# Minibinder design against 3-deoxy-D-manno-octulosonic acid kinase

The target is 3-deoxy-D-manno-octulosonic acid kinase from Gammaproteobacteria.

Target sequence: MSNFQQLKDQGLIILYDTAQIPQISADWFDLNYWQKQQAVLGGAPGRGTSLFIETPAGEAVWRHYHRGGLVGRCIKDSYVWQGLEKTRAWQEFKLTAKLLAMGLPVPTPLAACVKPKGLVYSADLITLRLPAAQPLMDFLKANDPATLSDLLYQVGKTVQQFHAAGLNHVDLNPRNILVNPATNKVWLIDFDRCQLTRPNATIAASNINRLERAFTKLDANQTRRWLQDFMAGYASSESFRT

Starting binder sequence: SKERLKHAINFLKSFIQALDDGDEVEDVKQMLPVFIKAFMDEEYLEELKKVKNKEELKKLIRKAIKKFEEELEKA

Structure prediction before any mutation:
């Protein structure tokens, strides 16, 4: 089996990594609990907003699932209940853990919870914070050519590794790509609704086209250069599959 | 650079290998525009639209490989 265990506490069903967290409770998903310990390190409150917390397992990112981003939809934090295994939180926790076990650069998933209420549920995910990582978006906005070209090359190389593993990252964009320019390390984050399949060129192209559209929205004049640097890294594997 | 040209050549060769391994023509046709936009003249996109089968697709890919091989010899 794995190091993952489930428990019920105060109406929450919690999935957690026992190797990272020997003991967990519903308190981990209670903002007041962390505030009383002065363990809230940052982040903006709101729908889809991540909070940074200092936990016994280290600095972590706490994310509450919000239904938003669809046209004309202002959805609260409730999702239709279709069983525990179909929940967004269980699926993302398990996918992230699988990607990590494959040696891919992802955050370590620490814990997830769901709170069922009749026909719906709410959910949360806690992952380990990545050391000194910043969104690629910040470096695109700075647009320093000496730094950005090497970063985009490394991003392209990393994204190819995920595609060779069969990941469909349905929301690939500069906010979901974290980088550390001092080490050239790159991570992908936020695997909500993502899937692993057999490597597929159409899926890979779709992910890259979404990234290109995000480049264009940010700066149409730079997009071709950014894509060239990205694709140089992507092609450096000399195969989209391996 | 010479290294990037070598990578591009071998990346294109991997599409030929994928087609030989049984990958769908339409799947490979979806990835080639990404490569073309980054590294090649847009006229190749029009040529790609006319491709209807595996043999025509491999022919276009080999044409692109040859162009990069010529550029590599000049670098």
């Amino acid at each position: 089996m794995s190091n993952f265990q489930q428990l019920k506490d105060q109406g929450l069903i919690i999935l957690y990594d026992t190797a990272q967290i020997p003991q967990i409770s519903a308190d981990w998903f209670d903002l007041n609990y962390w505030q009383k310990q002065q363990a809230v390190l940052g982040g903006a409150p709101g729908r889809g907003t991540s909070l940074f917390i200092e936990t016994p397992a280290g600095e972590a990112v706490w994310r509450h699932y919000h239904r938003g981003g669809l046209v004309g939809r202002c959805i609260k934090d409730s999702y239709v209940w279709q069983g525990l295994e179909k929940t967004r939180a269980w699926q993302e926790f398990k996918l992230t853990a699988k990607l990590l076990a494959m040696g891919l650069p992802v955050p370590t998933p620490l814990a997830a919870c769901v709170k069922p209420k009749g026909l719906v549920y709410s959910a949360d995910l806690i992952t380990l914070r990545l050391p000194a990582a910043q969104p690629l978006m910040d470096f695109l906005k700075a647009n320093d050519p000496a730094t950005l070209s090497d970063l985009l090359y490394q991003v392209g190389k990393t994204v190819q590794q995920f595609h060779a593993a069969g990941l469909n990252h349905v929301d690939l964009n500069p906010r979901n790509i974290l980088v550390n320019p001092a080490t050239n390390k790159v991570w992908l984050i936020d695997f909500d609704r993502c899937q692993l399949t057999r490597p597929n060129a159409t899926i890979a192209a779709s992910n890259i086209n979404r990234l290109e559209r995000a480049f264009t929205k940010l700066d149409a004049n730079q997009t071709r250069r950014w894509l060239q640097d990205f694709m140089a890294g992507y092609a450096s594997s000399e195969s989209f599959r391996t | 650079s010479k290294e990037r040209l070598k990578h591009a050549i071998n990346f294109l060769k991997s599409f030929i290998q994928a087609l030989d391994d049984g990958d769908e023509v339409e799947d490979v046709k979806q990835m080639l525009p990404v490569f073309i936009k980054a590294f090649m003249d847009e006229e190749y996109l029009e040529e790609l639209k006319k491709v209807k089968n595996k043999e025509e697709l491999k022919k276009l890919i080999r044409k692109a490989i040859k162009k990069f091989e010529e550029e590599l010899e000049k670098a």

All structures and binding effects described here are computational predictions, not measurements.

## 1. H7L

The predicted consequence of H7L is greatly weakened binding. H7, in the binder's first helix, rests against target S236 and E238, whereas the mutant has no reliable placement on the target. Both neighbors are polar, so an entirely nonpolar leucine may suit them less well than histidine.

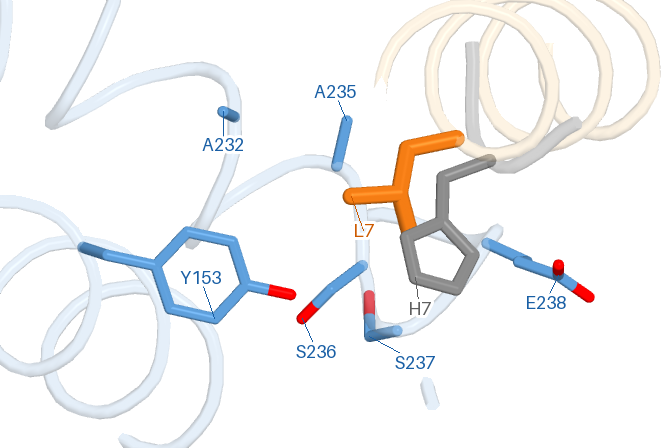
H7L overlaid on the parent pose near target S236 and E238, with the old side chain gray, the new one orange and target residues blue. Only one of the repeated predictions is pictured each time, with dashes for its possible hydrogen bonds; the text goes by what most predictions agree on, which may be fewer bonds.

## 2. S14G

If S14G is applied to the binder, binding is expected to drop sharply. S14 lies against target S239, and with glycine the model finds no convincing complex. Glycine removes the contacting side chain and may also loosen the first helix.

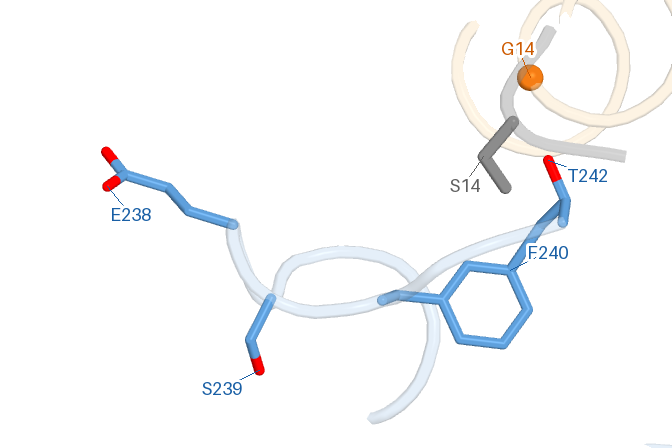
S14G with target E238, S239 and F240.

## 3. M31W

The modelled effect of M31W on binding is strongly negative. M31, in the binder's second helix, fits against a largely nonpolar patch formed by target A204, A205, I208 and Y234. The mutant's position on the target is uncertain. Tryptophan is hydrophobic too, but its rigid rings probably cannot fit where the slender, flexible methionine does.

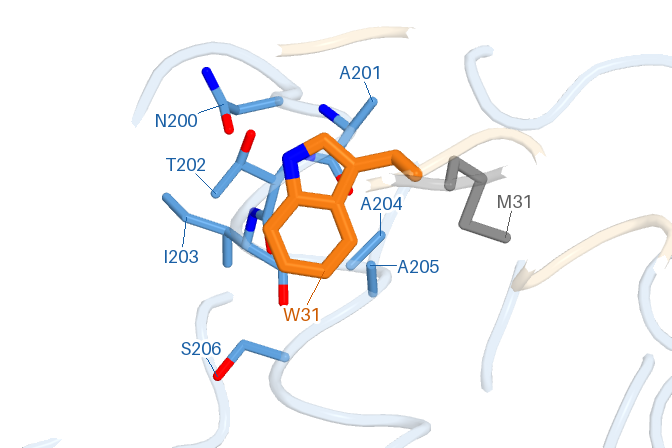
M31W overlaid on the parent pose near target T202, A204 and A205.

## 4. F39Y

Relative to the parent sequence, F39Y greatly weakens the predicted association with the target. F39, at the end of the second helix, contacts target M231, and the mutant yields no dependable binding mode. Tyrosine adds only a hydroxyl, which suggests that a polar group is poorly tolerated on this ring.

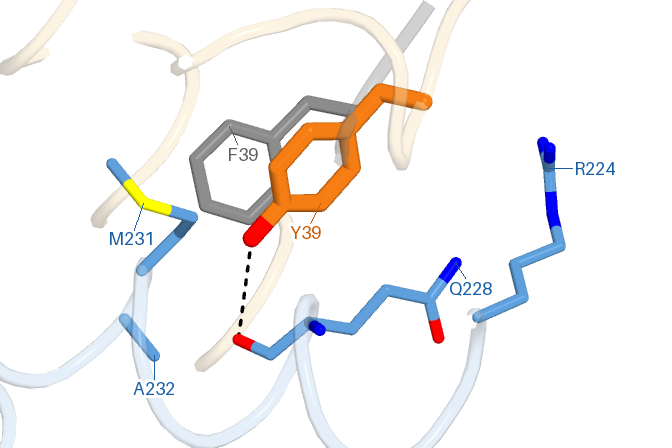
F39Y with target Q228, M231 and A232.

## 5. V34I

The computed verdict on V34I is much improved binding. V34, in the second helix, sits against target A205, I208 and M231. Isoleucine keeps these contacts and also reaches target N209. Its extra carbon probably fills spare room while preserving valine's branched, hydrophobic character. V34I is carried into the parent sequence.

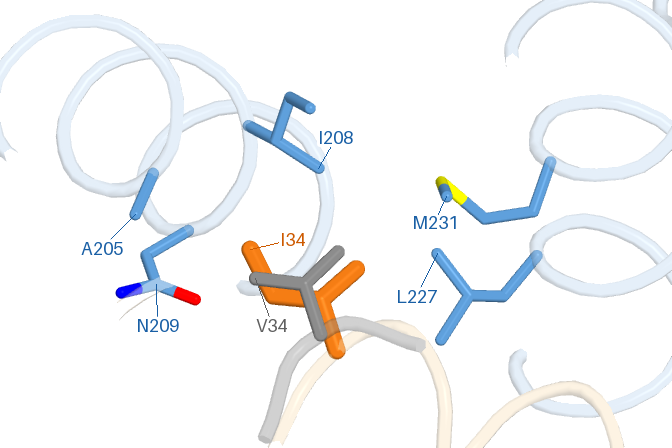
V34I with target A205, I208, N209 and M231.

## 6. D27H

D27H has the predicted consequence of much weaker binding. In the parent, D27 in the second helix hydrogen-bonds to target T202. Histidine loses that bond and only grazes target A201, T202 and F240. A compact carboxylate seems better placed to accept a hydrogen bond here than a larger ring.

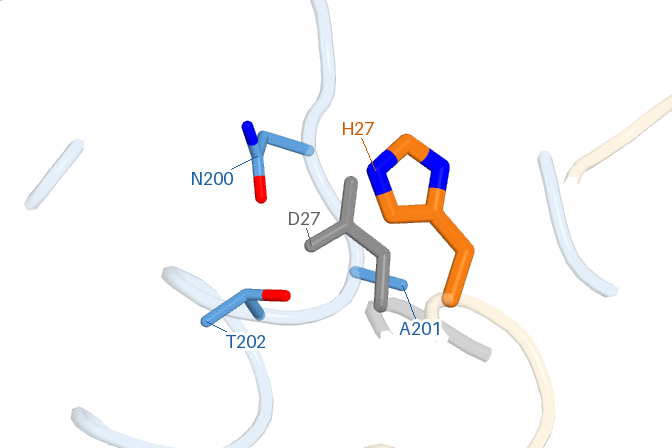
D27H with target N200, A201 and T202.

## 7. M40E

With M40E applied, modelled binding falls steeply. M40, in the loop after the second helix, makes a backbone hydrogen bond with target R224. Glutamate might seem a natural partner for that arginine, yet the mutant has no well-defined complex. The backbone contact does not explain this, though methionine may help hold the loop in shape.

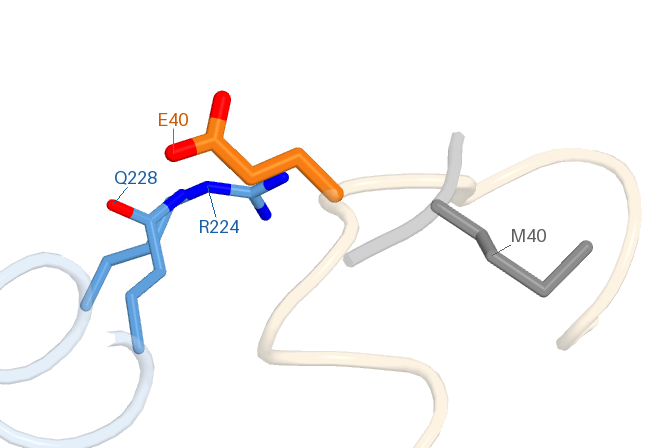
M40E overlaid on the parent pose near target R224 and Q228.

## 8. S14A

The effect of S14A on predicted binding is strongly negative. The parent has S14 against target S239, while the mutant cannot be placed with confidence. Alanine favors helices, so the helix loosening suggested for glycine cannot account for both results. Both substitutions remove the hydroxyl, which may be what matters, although no hydrogen bond from it to the target is seen.

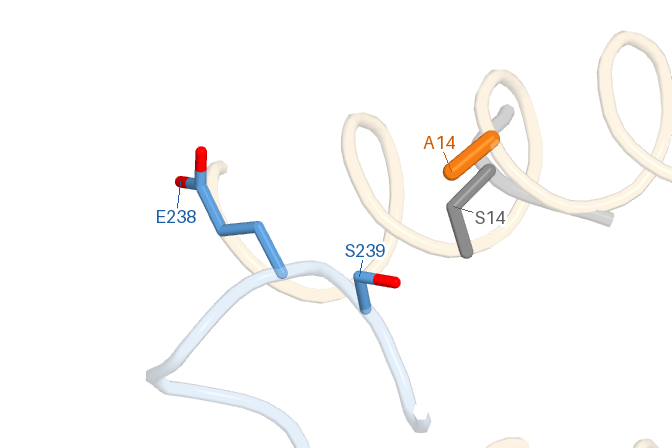
S14A overlaid on the parent pose near target E238 and S239.

## 9. M40R

Compared with the parent sequence, M40R is predicted to weaken the association severely. No trustworthy complex replaces the one in which M40 has its backbone bond to target R224. Since both charges fare badly, repulsion from R224 is an insufficient explanation. Loss of the uncharged, hydrophobic methionine is the more likely common cause.

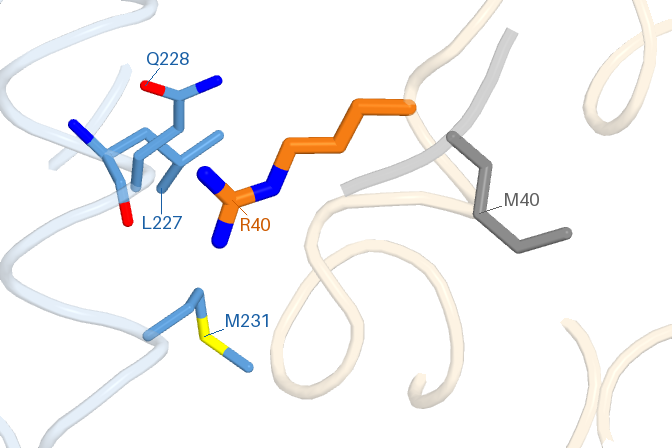
M40R overlaid on the parent pose near target L227, Q228 and M231.

## 10. K37R

For K37R, the verdict is improved predicted binding. K37, in the second helix, forms a salt bridge with target E212 and a backbone hydrogen bond with target R224. Arginine retains both, adds a hydrogen bond to target N209 and lies against E212. Binder F39 also gains contact with target Q228. The broad guanidinium group can engage several polar partners at once, which plausibly explains the gain. K37R joins V34I in the parent sequence.

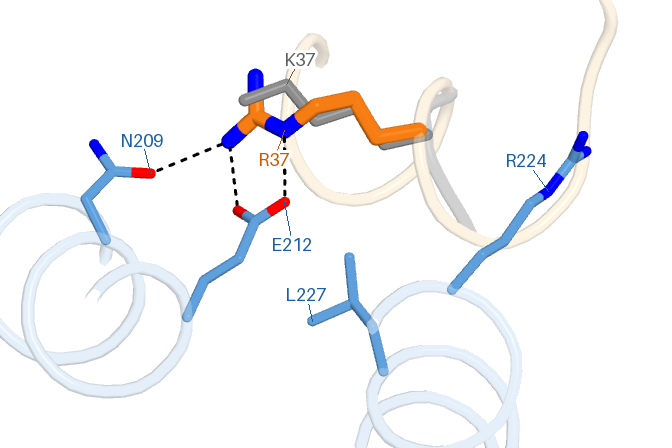
K37R with target N209, E212 and R224.

## 11. F15W

The computed consequence of F15W is a large loss of binding. F15, in the first helix, packs against target F240, and the mutant lacks a credible bound arrangement. Tryptophan is still aromatic, so the problem may be its greater bulk or its polar ring nitrogen.

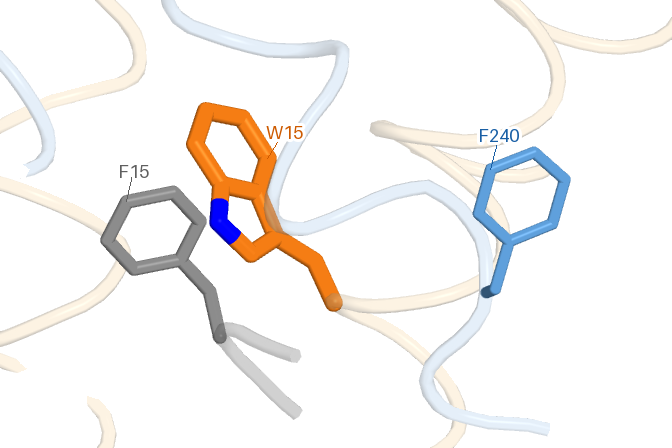
F15W with target F240.

## 12. F39H

If the binder carries F39H, binding is expected to go down sharply. In the current parent, F39 contacts target Q228, M231 and A232. With histidine, the model cannot settle on a complex. A smaller ring thus fares badly just as the larger tyrosine does, pointing to polarity rather than size alone.

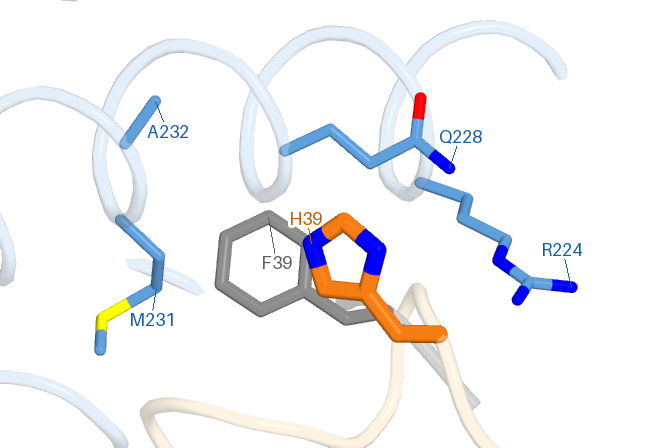
F39H overlaid on the parent pose near target Q228, M231 and A232.

## 13. R37W

R37W has a strongly negative effect on modelled binding. R37 engages target N209 and E212 through its side chain and R224 through its backbone, while the mutant has no reliable placement. Tryptophan cannot form the salt bridge that lysine and arginine share, and its bulk may add to the penalty.

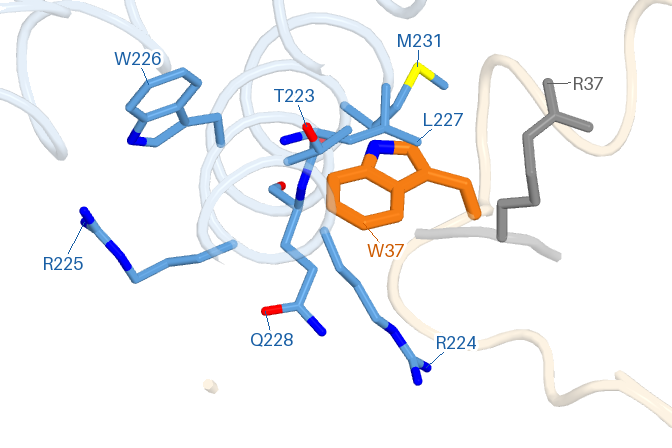
R37W overlaid on the parent pose near target R224, L227 and Q228.

## 14. E26S

Relative to the parent sequence, E26S leaves the predicted association essentially unaltered. Both glutamate and serine at this second-helix position only brush target T202, so the side chain appears to contribute little. The parent keeps E26.

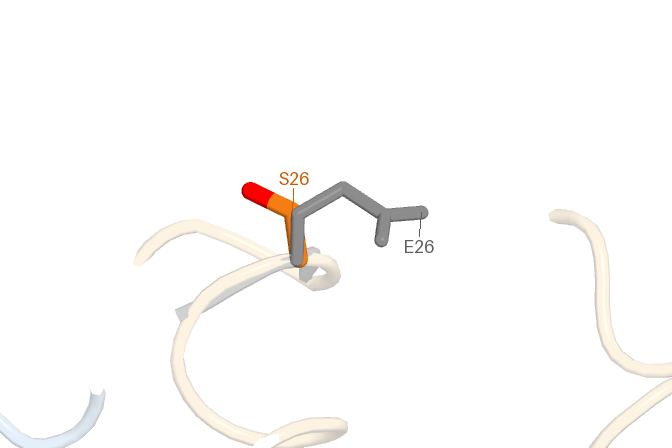
E26S, with no target residue near enough to be drawn.

## 15. F39Q

The modelled verdict on F39Q is reduced binding, though less severely than with tyrosine or histidine. Glutamine trades the packing of F39 against target Q228, M231 and A232 for a hydrogen bond to the Q228 backbone. Packing is also lost between binder R37 and target E212, and between binder A38 and target Q228. The new bond may soften the cost of a polar side chain, but apparently cannot replace the phenyl ring.

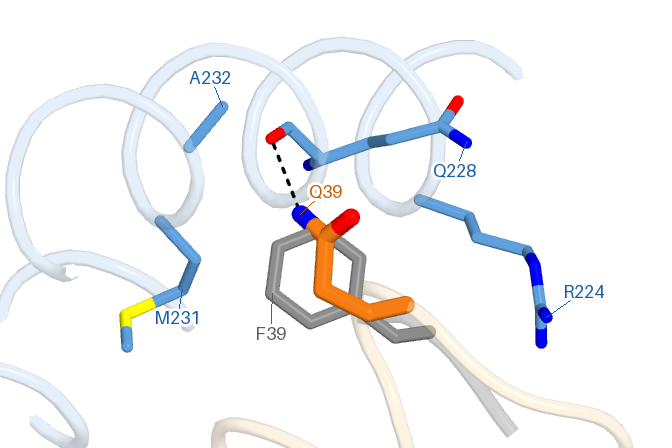
F39Q with target Q228, M231 and A232.

## 16. P33S

The predicted consequence of P33S is strengthened binding. Neither proline nor serine at this second-helix position makes lasting contact with the target, and binder R37 loses its packing against target E212 while keeping the salt bridge. The contacts therefore do not explain the gain. Proline lacks the backbone NH used in helical hydrogen bonding, so replacing it may stabilize the helix that presents I34 and R37. P33S is carried forward.

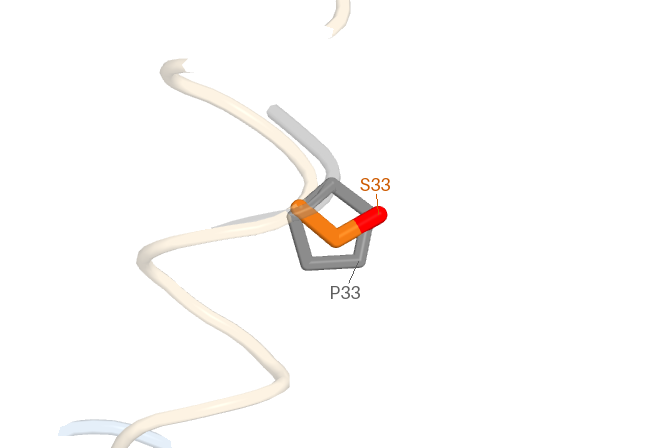
P33S, with no target residue near enough to be drawn.

## Final design and target preferences

The best design combines P33S, V34I and K37R, and is predicted to bind much better than the starting binder, with a confidently modelled interface.

Final binder sequence: SKERLKHAINFLKSFIQALDDGDEVEDVKQMLSIFIRAFMDEEYLEELKKVKNKEELKKLIRKAIKKFEEELEKA

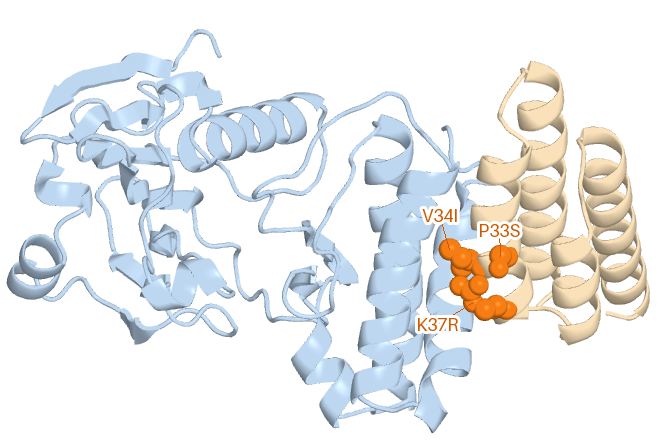
The final complex, with the target pale blue, the binder pale orange and side chains that differ from the start shown as orange spheres.

The predictions favor closely fitted hydrophobic side chains on the binder's second helix: flexible M31 against target A205, I208 and Y234, branched I34 against A205, I208, N209 and M231, and nonpolar F39 against Q228, M231 and A232. Around these, they favor aspartate at binder position 27 for hydrogen bonds to target N200 and T202, and arginine at 37 for N209 and E212. Methionine is preferred at 40, and serine over proline at 33.

On the first helix, the predictions favor keeping polar H7 beside target S236 and E238, S14 beside S239, and aromatic F15 against F240. Other binder contacts persist but are untested by substitution: the salt bridges from R4 to target D229 and from D23 to target R241, the hydrogen bond from N10 to target E238, and the packing of F11 and A38.

The substitutions to avoid, according to the predictions, are tryptophan at binder positions 15, 31 and 37, polar replacements for F39, charged replacements for M40, leucine at 7, histidine at 27, and removal of the S14 hydroxyl. The gains predicted at contacting positions come from modest extensions that keep the original chemistry.